Mutating a nanobody against a Lysobacter DUF2188 protein

The target was a DUF2188 domain-containing protein from Lysobacter, and the sequence used may be just one domain of it. Its site spanned strands bearing aromatic and aliphatic side chains, along with neighbouring loops rich in acidic residues. All structures and binding effects here were model predictions, and experiments might show something different.

Target sequence: MLWYYVAPFVDDKWNILFEDQPRPYVYDSQEEALKAAHEAARSYTKKHKAPSGVRTREGDRWRDDGTYGED

Starting nanobody (VHH), 113 residues: QVQLQESGGGLVQPGGSLRLSCAASGTDFKMFFMGWYRQAPGKERELVASIFSGGGTGYAESVEGRFTISRDNVKNTLYLQMNSLKPEDTAMYYCRDEMRGSWGQGTQVTVSS

A model of the two together, with the target as the first chain:
């Protein structure tokens, strides 16, 4: 299972954190970061035939925002 | 619960270097996400560097090329190497276990001539 984490970044921006991330992936809003994270998760599941998901920061906690390749 | 203790802060001249440490104790080191944050007086905390369990890293643009996050899985310790320090890097620096939302107590970094 690969998780993409959408979290606040500097200057009121948002980023995506994930395993083996080579560099920051920065977006102007949570909505844009979530859109990109979901596209990445869907692409990962399609390519690797393995489950993936998206989580986002809500306050000091993570919220599950969707999964792919699972029921 | 994870307990986090930062160390390595201090007073340094512009252009200098410091290495911060964050010792994790009380449970297994989290394998997902760790981060370094900083908070200057009168400002909100801001993320400056992140590291995944798989070793991927990310940096704020203001510190990229100057700061390096790393970890030692044997010692359960997170590091922040800070090079080419500037007065604007002056802040309290905190490590964070992103999955639990746990914070360390912080270590002060002051960059002044």
């Amino acid at each position: 299972m690969l998780w993409y984490y959408v979290a606040p970044f500097v200057d009121d921006k948002w980023n995506i954190l994930f395993e083996d991330q080579p560099r920051p992936y920065v977006y102007d809003s949570q909505e844009e970061a979530l859109k990109a994270a979901h596209e990445a998760a869907r692409s990962y599941t399609k390519k690797h035939k393995a489950p993936s998901g998206v989580r986002t920061r809500e306050g000091d906690r993570w919220r599950d925002d969707g999964t792919y390749g699972e029921d | 619960q994870v307990q986090l203790q930062e160390s390595g802060g201090g007073l340094v001249q512009p252009g200098g270097s410091l290495r911060l440490s964050c010792a994790a104790s009380g449970t297994d080191f989290k394998m997902f996400f760790m981060g370094w944050y900083r908070q200057a007086p009168g400002k909100e905390r801001e993320l400056v560097a992140s590291i995944f369990s798989g070793g991927g890293t990310g940096y704020a643009e203001s510190v990229e090329g100057r700061f390096t996050i790393s970890r030692d899985n044997v010692k359960n310790t997170l590091y922040l190497q800070m090079n080419s320090l500037k007065p604007e890097d002056t802040a309290m620096y905190y490590c964070r276990d992103e999955m639990r939302g746990s914070w360390g107590q912080g270590t002060q970094v002051t960059v002044s001539s």

Residues are numbered sequentially along each chain, not by an antibody scheme. At the start, the binder's Phe33 (CDR1) and Phe52 (CDR2) lay against the target around Leu17, while framework residues Leu47 and Ala60 met target Phe9 and Val10. From CDR3, Arg96, Glu98 and Met99 reached target Tyr5, Arg57, Asp60 and Trp62. Each variant carried one new binder mutation and was compared with the template, the best design up to that point.

1. The p.Phe52Leu mutation made predicted binding about the same. In CDR2, phenylalanine had rested on target Leu17, Phe18, Glu19 and Gln21; leucine lay against Gln21, Arg23 and Pro24 instead, and binder Met99 left target Trp62. The new contacts may have offset the lost ones, and the template was unchanged.

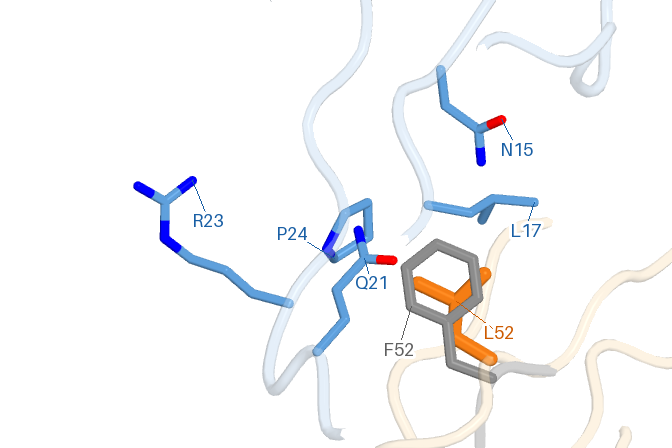
p.Phe52Leu near target Leu17, Gln21, Arg23 and Pro24, with the old binder laid onto the new pose; the old side chain is gray, the new one orange and the target's residues blue. Here and below, any dashes link polar atoms that lie close in one sampled model; the description keeps to bonds found in a majority of the models.

2. The p.Arg96Glu mutant was classified as affinity-reducing in the prediction and was dropped. This CDR3 arginine had formed a salt bridge with target Asp60, despite lying near the positive Arg57. The variant could not be placed reliably on the target, plausibly because the charge reversal turned attraction to Asp60 into repulsion.

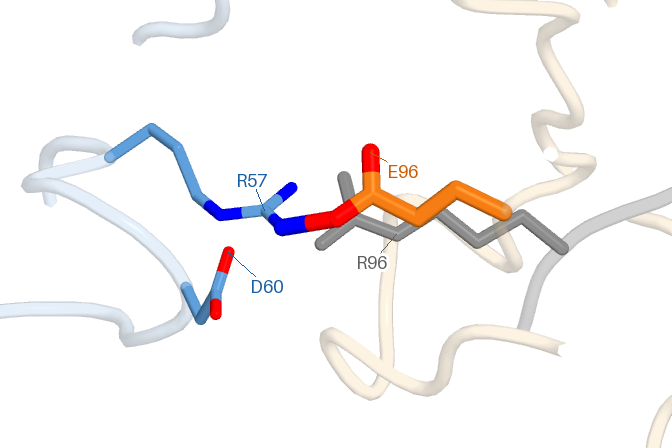
p.Arg96Glu with target Arg57 and Asp60.

3. The p.Glu98Leu variant was expected to bind on par with the template, which stayed. Glu98 in CDR3 had made a salt bridge with target Arg57 and a backbone hydrogen bond to Trp62. Leucine cannot form a salt bridge, so the charge may have been dispensable, although the variant's uncertain pose left that in doubt.

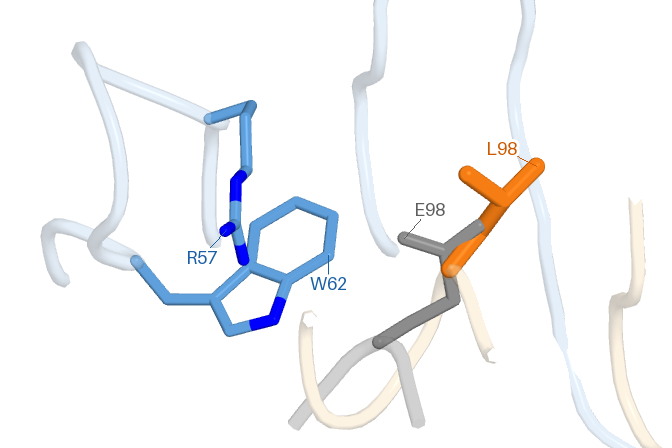
p.Glu98Leu with target Arg57 and Trp62.

4. The p.Gly54Ala mutation made predicted binding stronger, and this variant became the template. Glycine in CDR2 had only grazed target Glu19 and Asp20, whereas alanine packed against Asp20. Giving this position a side chain apparently outweighed the loss of binder Met99's contact with target Trp62.

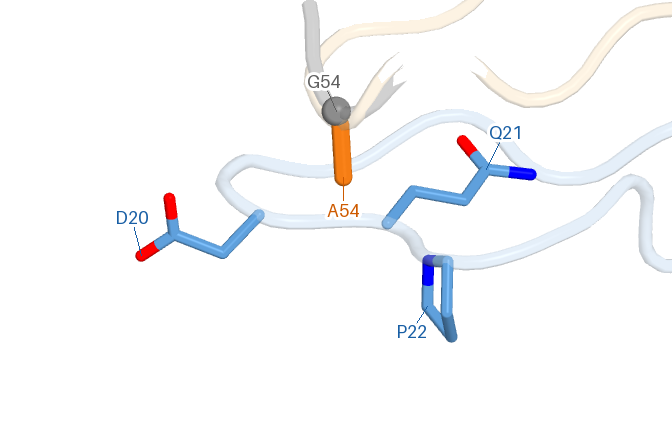
p.Gly54Ala with target Asp20, Gln21 and Pro22, the old binder laid onto the new pose.

5. For p.Phe33Gln, the computed classification was affinity-reducing, so phenylalanine stayed. Its ring had lain on target Leu17 and Phe18, and with glutamine no dependable pose emerged. A flexible, polar amide was probably a poor cover for this hydrophobic patch.

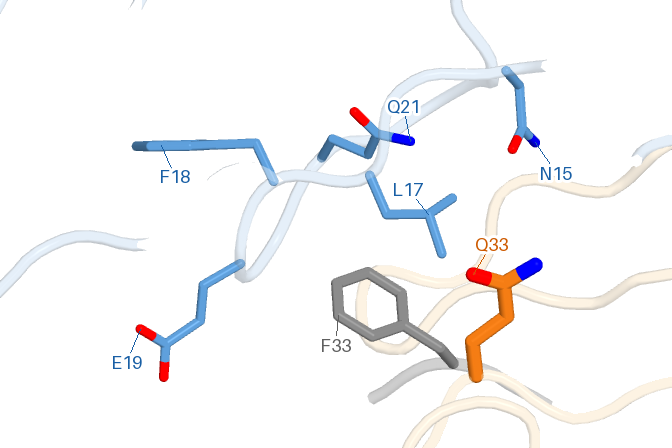
p.Phe33Gln with target Asn15, Leu17, Phe18, Glu19 and Gln21.

6. The p.Phe33Lys variant was expected to bind more weakly than the template and was discarded. The same ring on target Leu17 and Phe18 was removed, and the binder's placement was again uncertain. Lysine's hydrocarbon stem apparently could not replace a flat aromatic face, and its charge would be costly to bury.

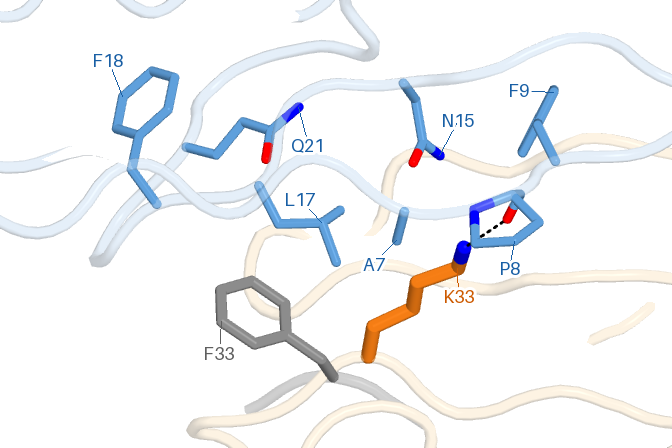
p.Phe33Lys with target Ala7, Phe9, Leu17 and Phe18.

7. The p.Arg96Thr mutation made modelled binding weaker and was not kept. Threonine held no consistent contact with the target, so the salt bridge to Asp60 was gone, and binder Ala54 also came off target Asp20. Since neutral and acidic replacements both did worse, arginine's reach and positive charge seemed to be worth more than relief from repulsion by target Arg57.

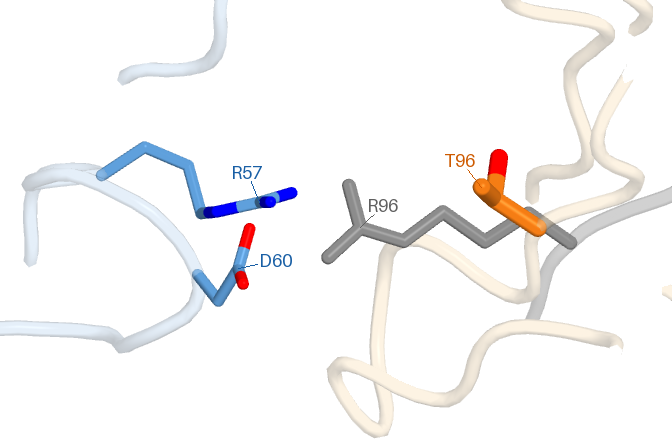
p.Arg96Thr with target Arg57 and Asp60.

8. The p.Ala54Asn mutant was classed as affinity-enhancing in the prediction and became the template. Asparagine lay against target Gln21, where alanine had met Asp20. Elsewhere, binder Phe52 gained target Pro22, Arg96 hydrogen-bonded to the backbone of target Gly59, and Glu98 made a backbone hydrogen bond to target Arg57. Binder Phe33, Phe52 and Ala60 lost target Phe18, Pro24 and Val10, respectively. A small amide plausibly suited this polar loop, though the benefit may have come from the wider resettling.

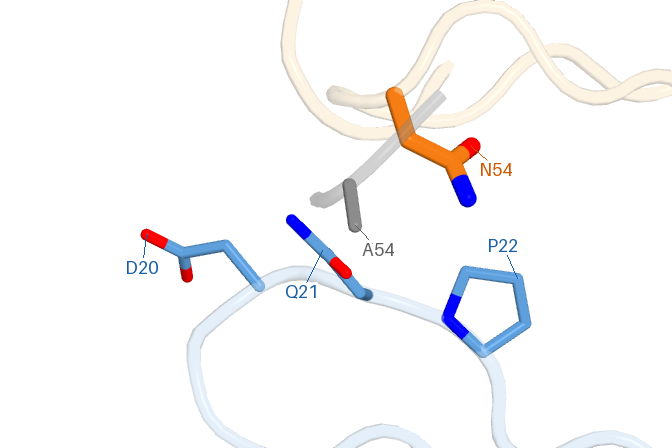
p.Ala54Asn with target Asp20, Gln21 and Pro22.

9. The p.Phe32Lys variant was expected to bind far more strongly than the template, and replaced it. This CDR1 position only brushed target Asp20, before and after, while binder Ser53 gained a hydrogen bond to target Gln21. A positive charge near an acidic loop may have helped, as may removing an underused hydrophobic ring, but the contacts did not account for so large a gain.

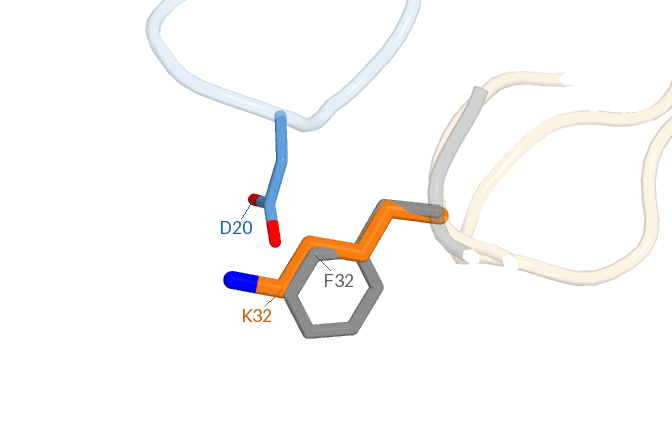
p.Phe32Lys with target Asp20.

10. The p.Glu98Pro mutation made predicted binding far weaker, and glutamate was retained. Glu98 had made a backbone hydrogen bond to target Arg57; with proline, the binder found no trustworthy pose. Because leucine had been tolerated in an earlier template, the likelier cause was proline's effect on the backbone, which it stiffens and deprives of an amide hydrogen.

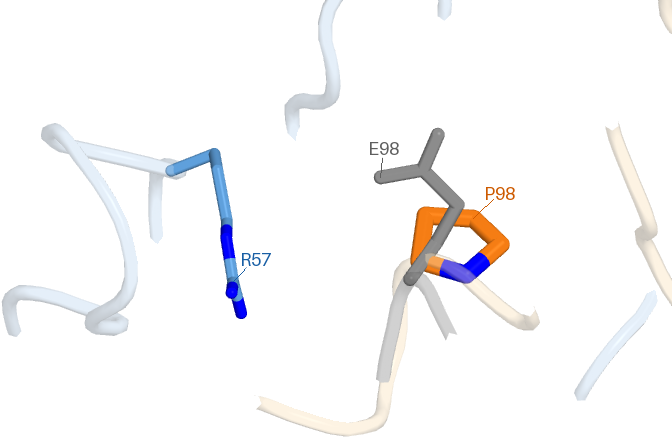
p.Glu98Pro with target Arg57.

11. The prediction placed p.Phe52Tyr in the affinity-enhancing class, and it was carried forward. Tyrosine kept phenylalanine's packing against target Phe9, Leu17 and Pro22 and added a hydrogen bond to Asn15. The hydroxyl presumably found a polar partner at the edge of the hydrophobic patch without costing the ring its place.

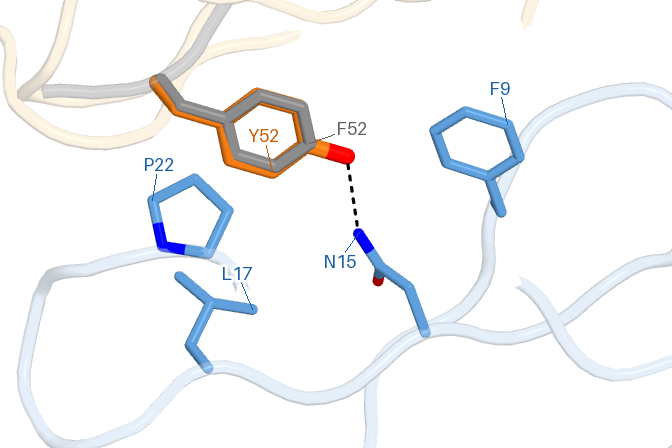
p.Phe52Tyr with target Phe9, Asn15, Leu17 and Pro22.

12. The p.Arg100Tyr variant was expected to bind more weakly than the template and was set aside. Both residues at this CDR3 position had only marginal contact with target Asp60. Binder Ser53 lost its hydrogen bond to target Gln21, against which binder Asn54 now packed. Losing a positive charge near an acidic residue may have mattered, but the local contacts gave no clear explanation.

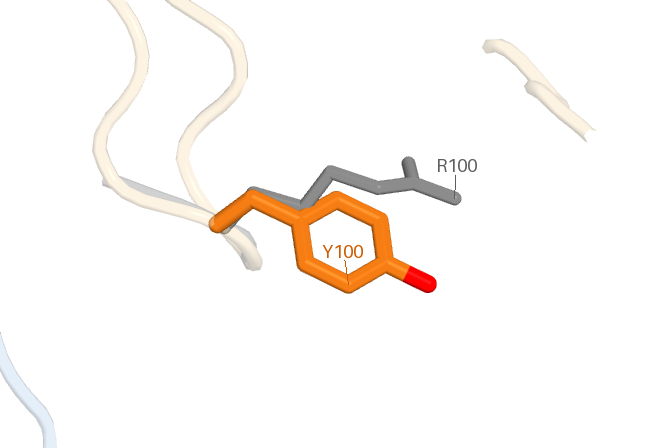
p.Arg100Tyr, with no target residue close enough to be drawn.

13. The p.Phe33Tyr mutation left predicted binding essentially unchanged, so the template stood. Both rings sat on target Ala7 and Leu17, and at target Gln21, packing by binder Asn54 again replaced Ser53's hydrogen bond. Set beside glutamine and lysine, this suggested that the ring was what counted at position 33, where the hydroxyl found no partner.

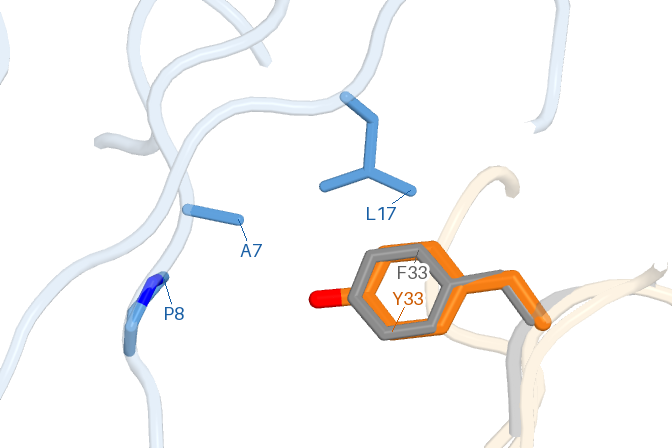
p.Phe33Tyr with target Ala7, Pro8 and Leu17.

14. Tested again, now alongside Tyr52, p.Glu98Pro was classified as strongly affinity-reducing in the prediction and was rejected. Proline made backbone hydrogen bonds to target Arg57 and Trp62 but lacked glutamate's salt bridge to Arg57. Binder Phe33 lost target Ala7, Ser53 lost its packing on target Asp20, and Arg96 lost its bond to target Gly59, while Asn54 gained target Gln21. Such scattered losses suggested that a constrained CDR3 shifted the whole binder.

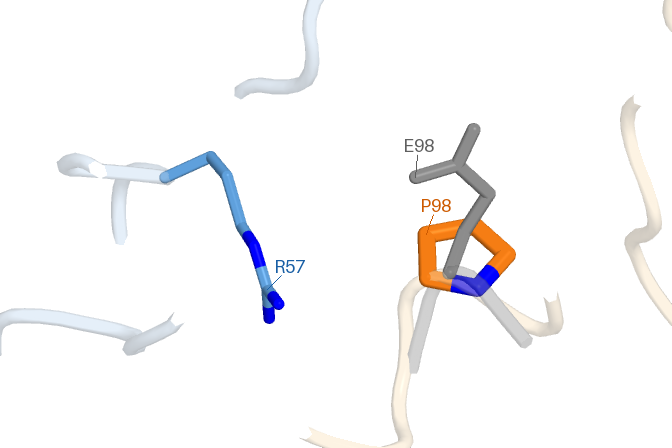
p.Glu98Pro with target Arg57.

15. The p.Tyr52Pro variant was expected to bind far more weakly than the template and went no further. No reliable pose was obtained. Proline could offer neither tyrosine's broad face to target Phe9, Leu17 and Pro22 nor its hydroxyl to Asn15, and it may also have distorted CDR2.

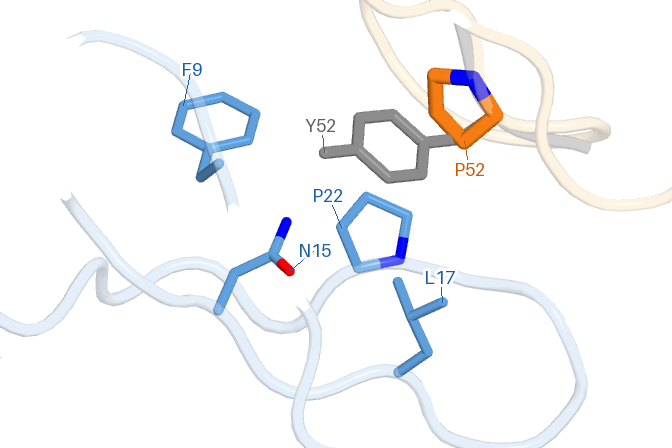
p.Tyr52Pro with target Phe9, Asn15, Leu17 and Pro22.

16. The p.Tyr59Asn mutation made little difference to modelled binding and was not adopted. Tyrosine and asparagine alike only skimmed target Val10 and Asp11, so the ring at this outlying CDR2 position seemed to contribute little.

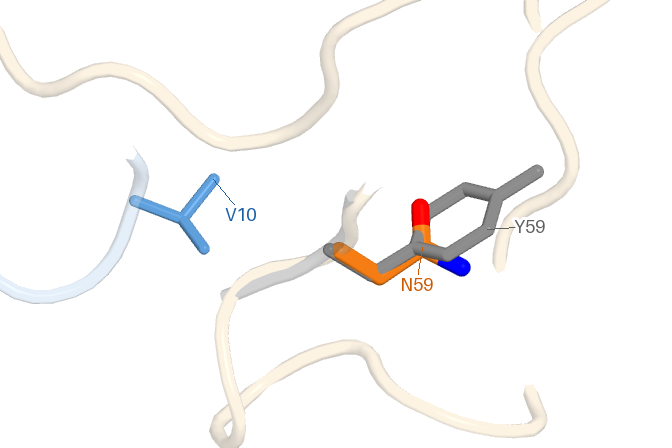
p.Tyr59Asn with target Val10.

17. For p.Tyr52Ile, the computed class was strongly affinity-reducing, and tyrosine stayed. Isoleucine lay against target Gln21 and Pro24, giving up Phe9, Leu17, Pro22 and the hydrogen bond to Asn15. Binder Ser53 also lost its bond to target Gln21, and Met99 left target Trp62. Leucine had shifted similarly without penalty, but in the starting design, which lacked Tyr52's fit and presumably had less to lose.

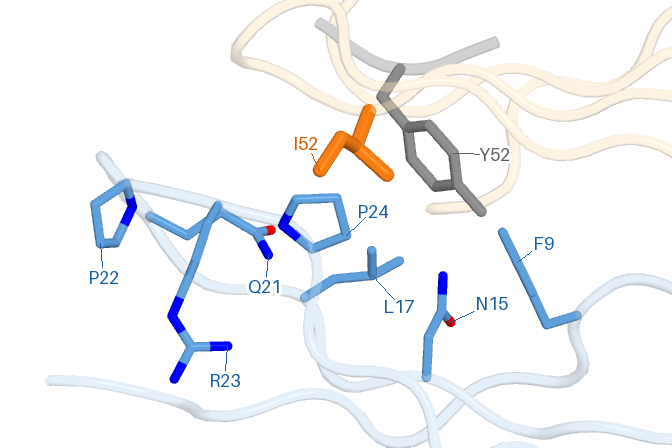
p.Tyr52Ile with target Phe9, Asn15, Leu17, Gln21, Pro22 and Pro24.

18. The p.Tyr59His variant was expected to bind about as well as the template, which was retained. Histidine made the same glancing contact with target Val10 and Asp11. Binder Ala60 regained its packing on Val10, apparently too small a change to matter.

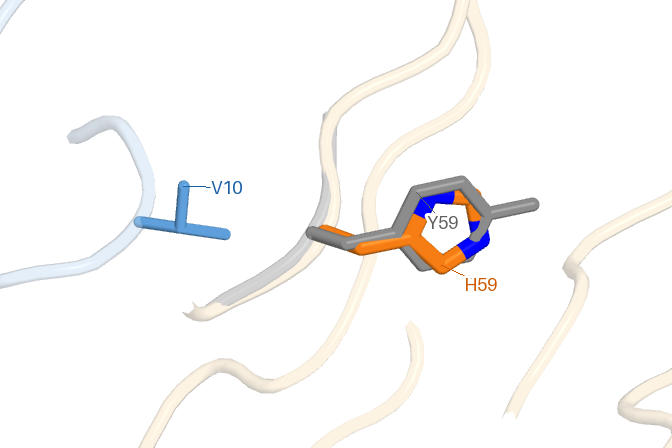
p.Tyr59His with target Val10.

19. The p.Tyr59Trp mutation made predicted binding weaker and was not kept. Tryptophan still only skimmed target Val10 and Asp11, but binder Tyr52 lost its packing on target Phe9. Since smaller residues had been tolerated, the bulky indole may have nudged a more valuable side chain out of place.

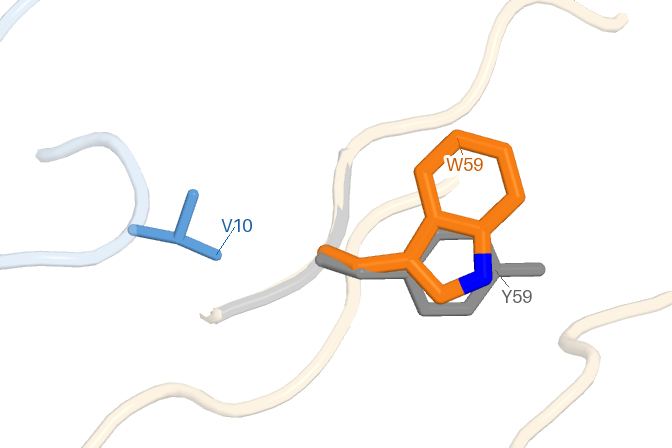
p.Tyr59Trp with target Val10.

The best design was the template from variant 11, which differed from the start by p.Phe32Lys/p.Phe52Tyr/p.Gly54Asn. It was predicted to bind far more strongly than the starting nanobody, and its interface was modelled with confidence.

Final sequence: QVQLQESGGGLVQPGGSLRLSCAASGTDFKMKFMGWYRQAPGKERELVASIYSNGGTGYAESVEGRFTISRDNVKNTLYLQMNSLKPEDTAMYYCRDEMRGSWGQGTQVTVSS

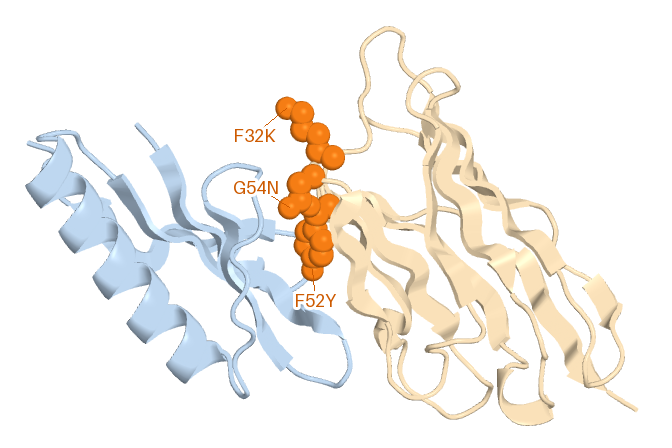
The whole final complex, with the target pale blue, the binder pale orange and the side chains that differ from the start as orange spheres.

Against this target, the predictions favored aromatic rings over the strand surface around Leu17. Binder position 33 took phenylalanine or tyrosine, covering target Ala7 and Leu17. Position 52 did best with tyrosine, which covered target Phe9, Leu17 and Pro22 while hydrogen-bonding to Asn15. Near the target's Asp20–Pro22 loop, they favored asparagine at binder position 54 and lysine at 32, the latter for reasons that remained unclear.

In CDR3, they favored arginine at 96, paired with target Asp60, and arginine over tyrosine at 100. Position 98 seemed to need an unconstrained backbone beside target Arg57 more than a negative charge. Binder Leu47 on target Phe9 and Val10, Ser53 on Asp20 and Gln21, Glu61 on Asp11, Met99 on Tyr5 and Trp62, and Trp103 on Asp60 completed the interface, but were never mutated. The predictions argued against glutamine or lysine at 33, isoleucine or proline at 52, glutamate or threonine at 96, proline at 98, and tryptophan at the otherwise tolerant position 59.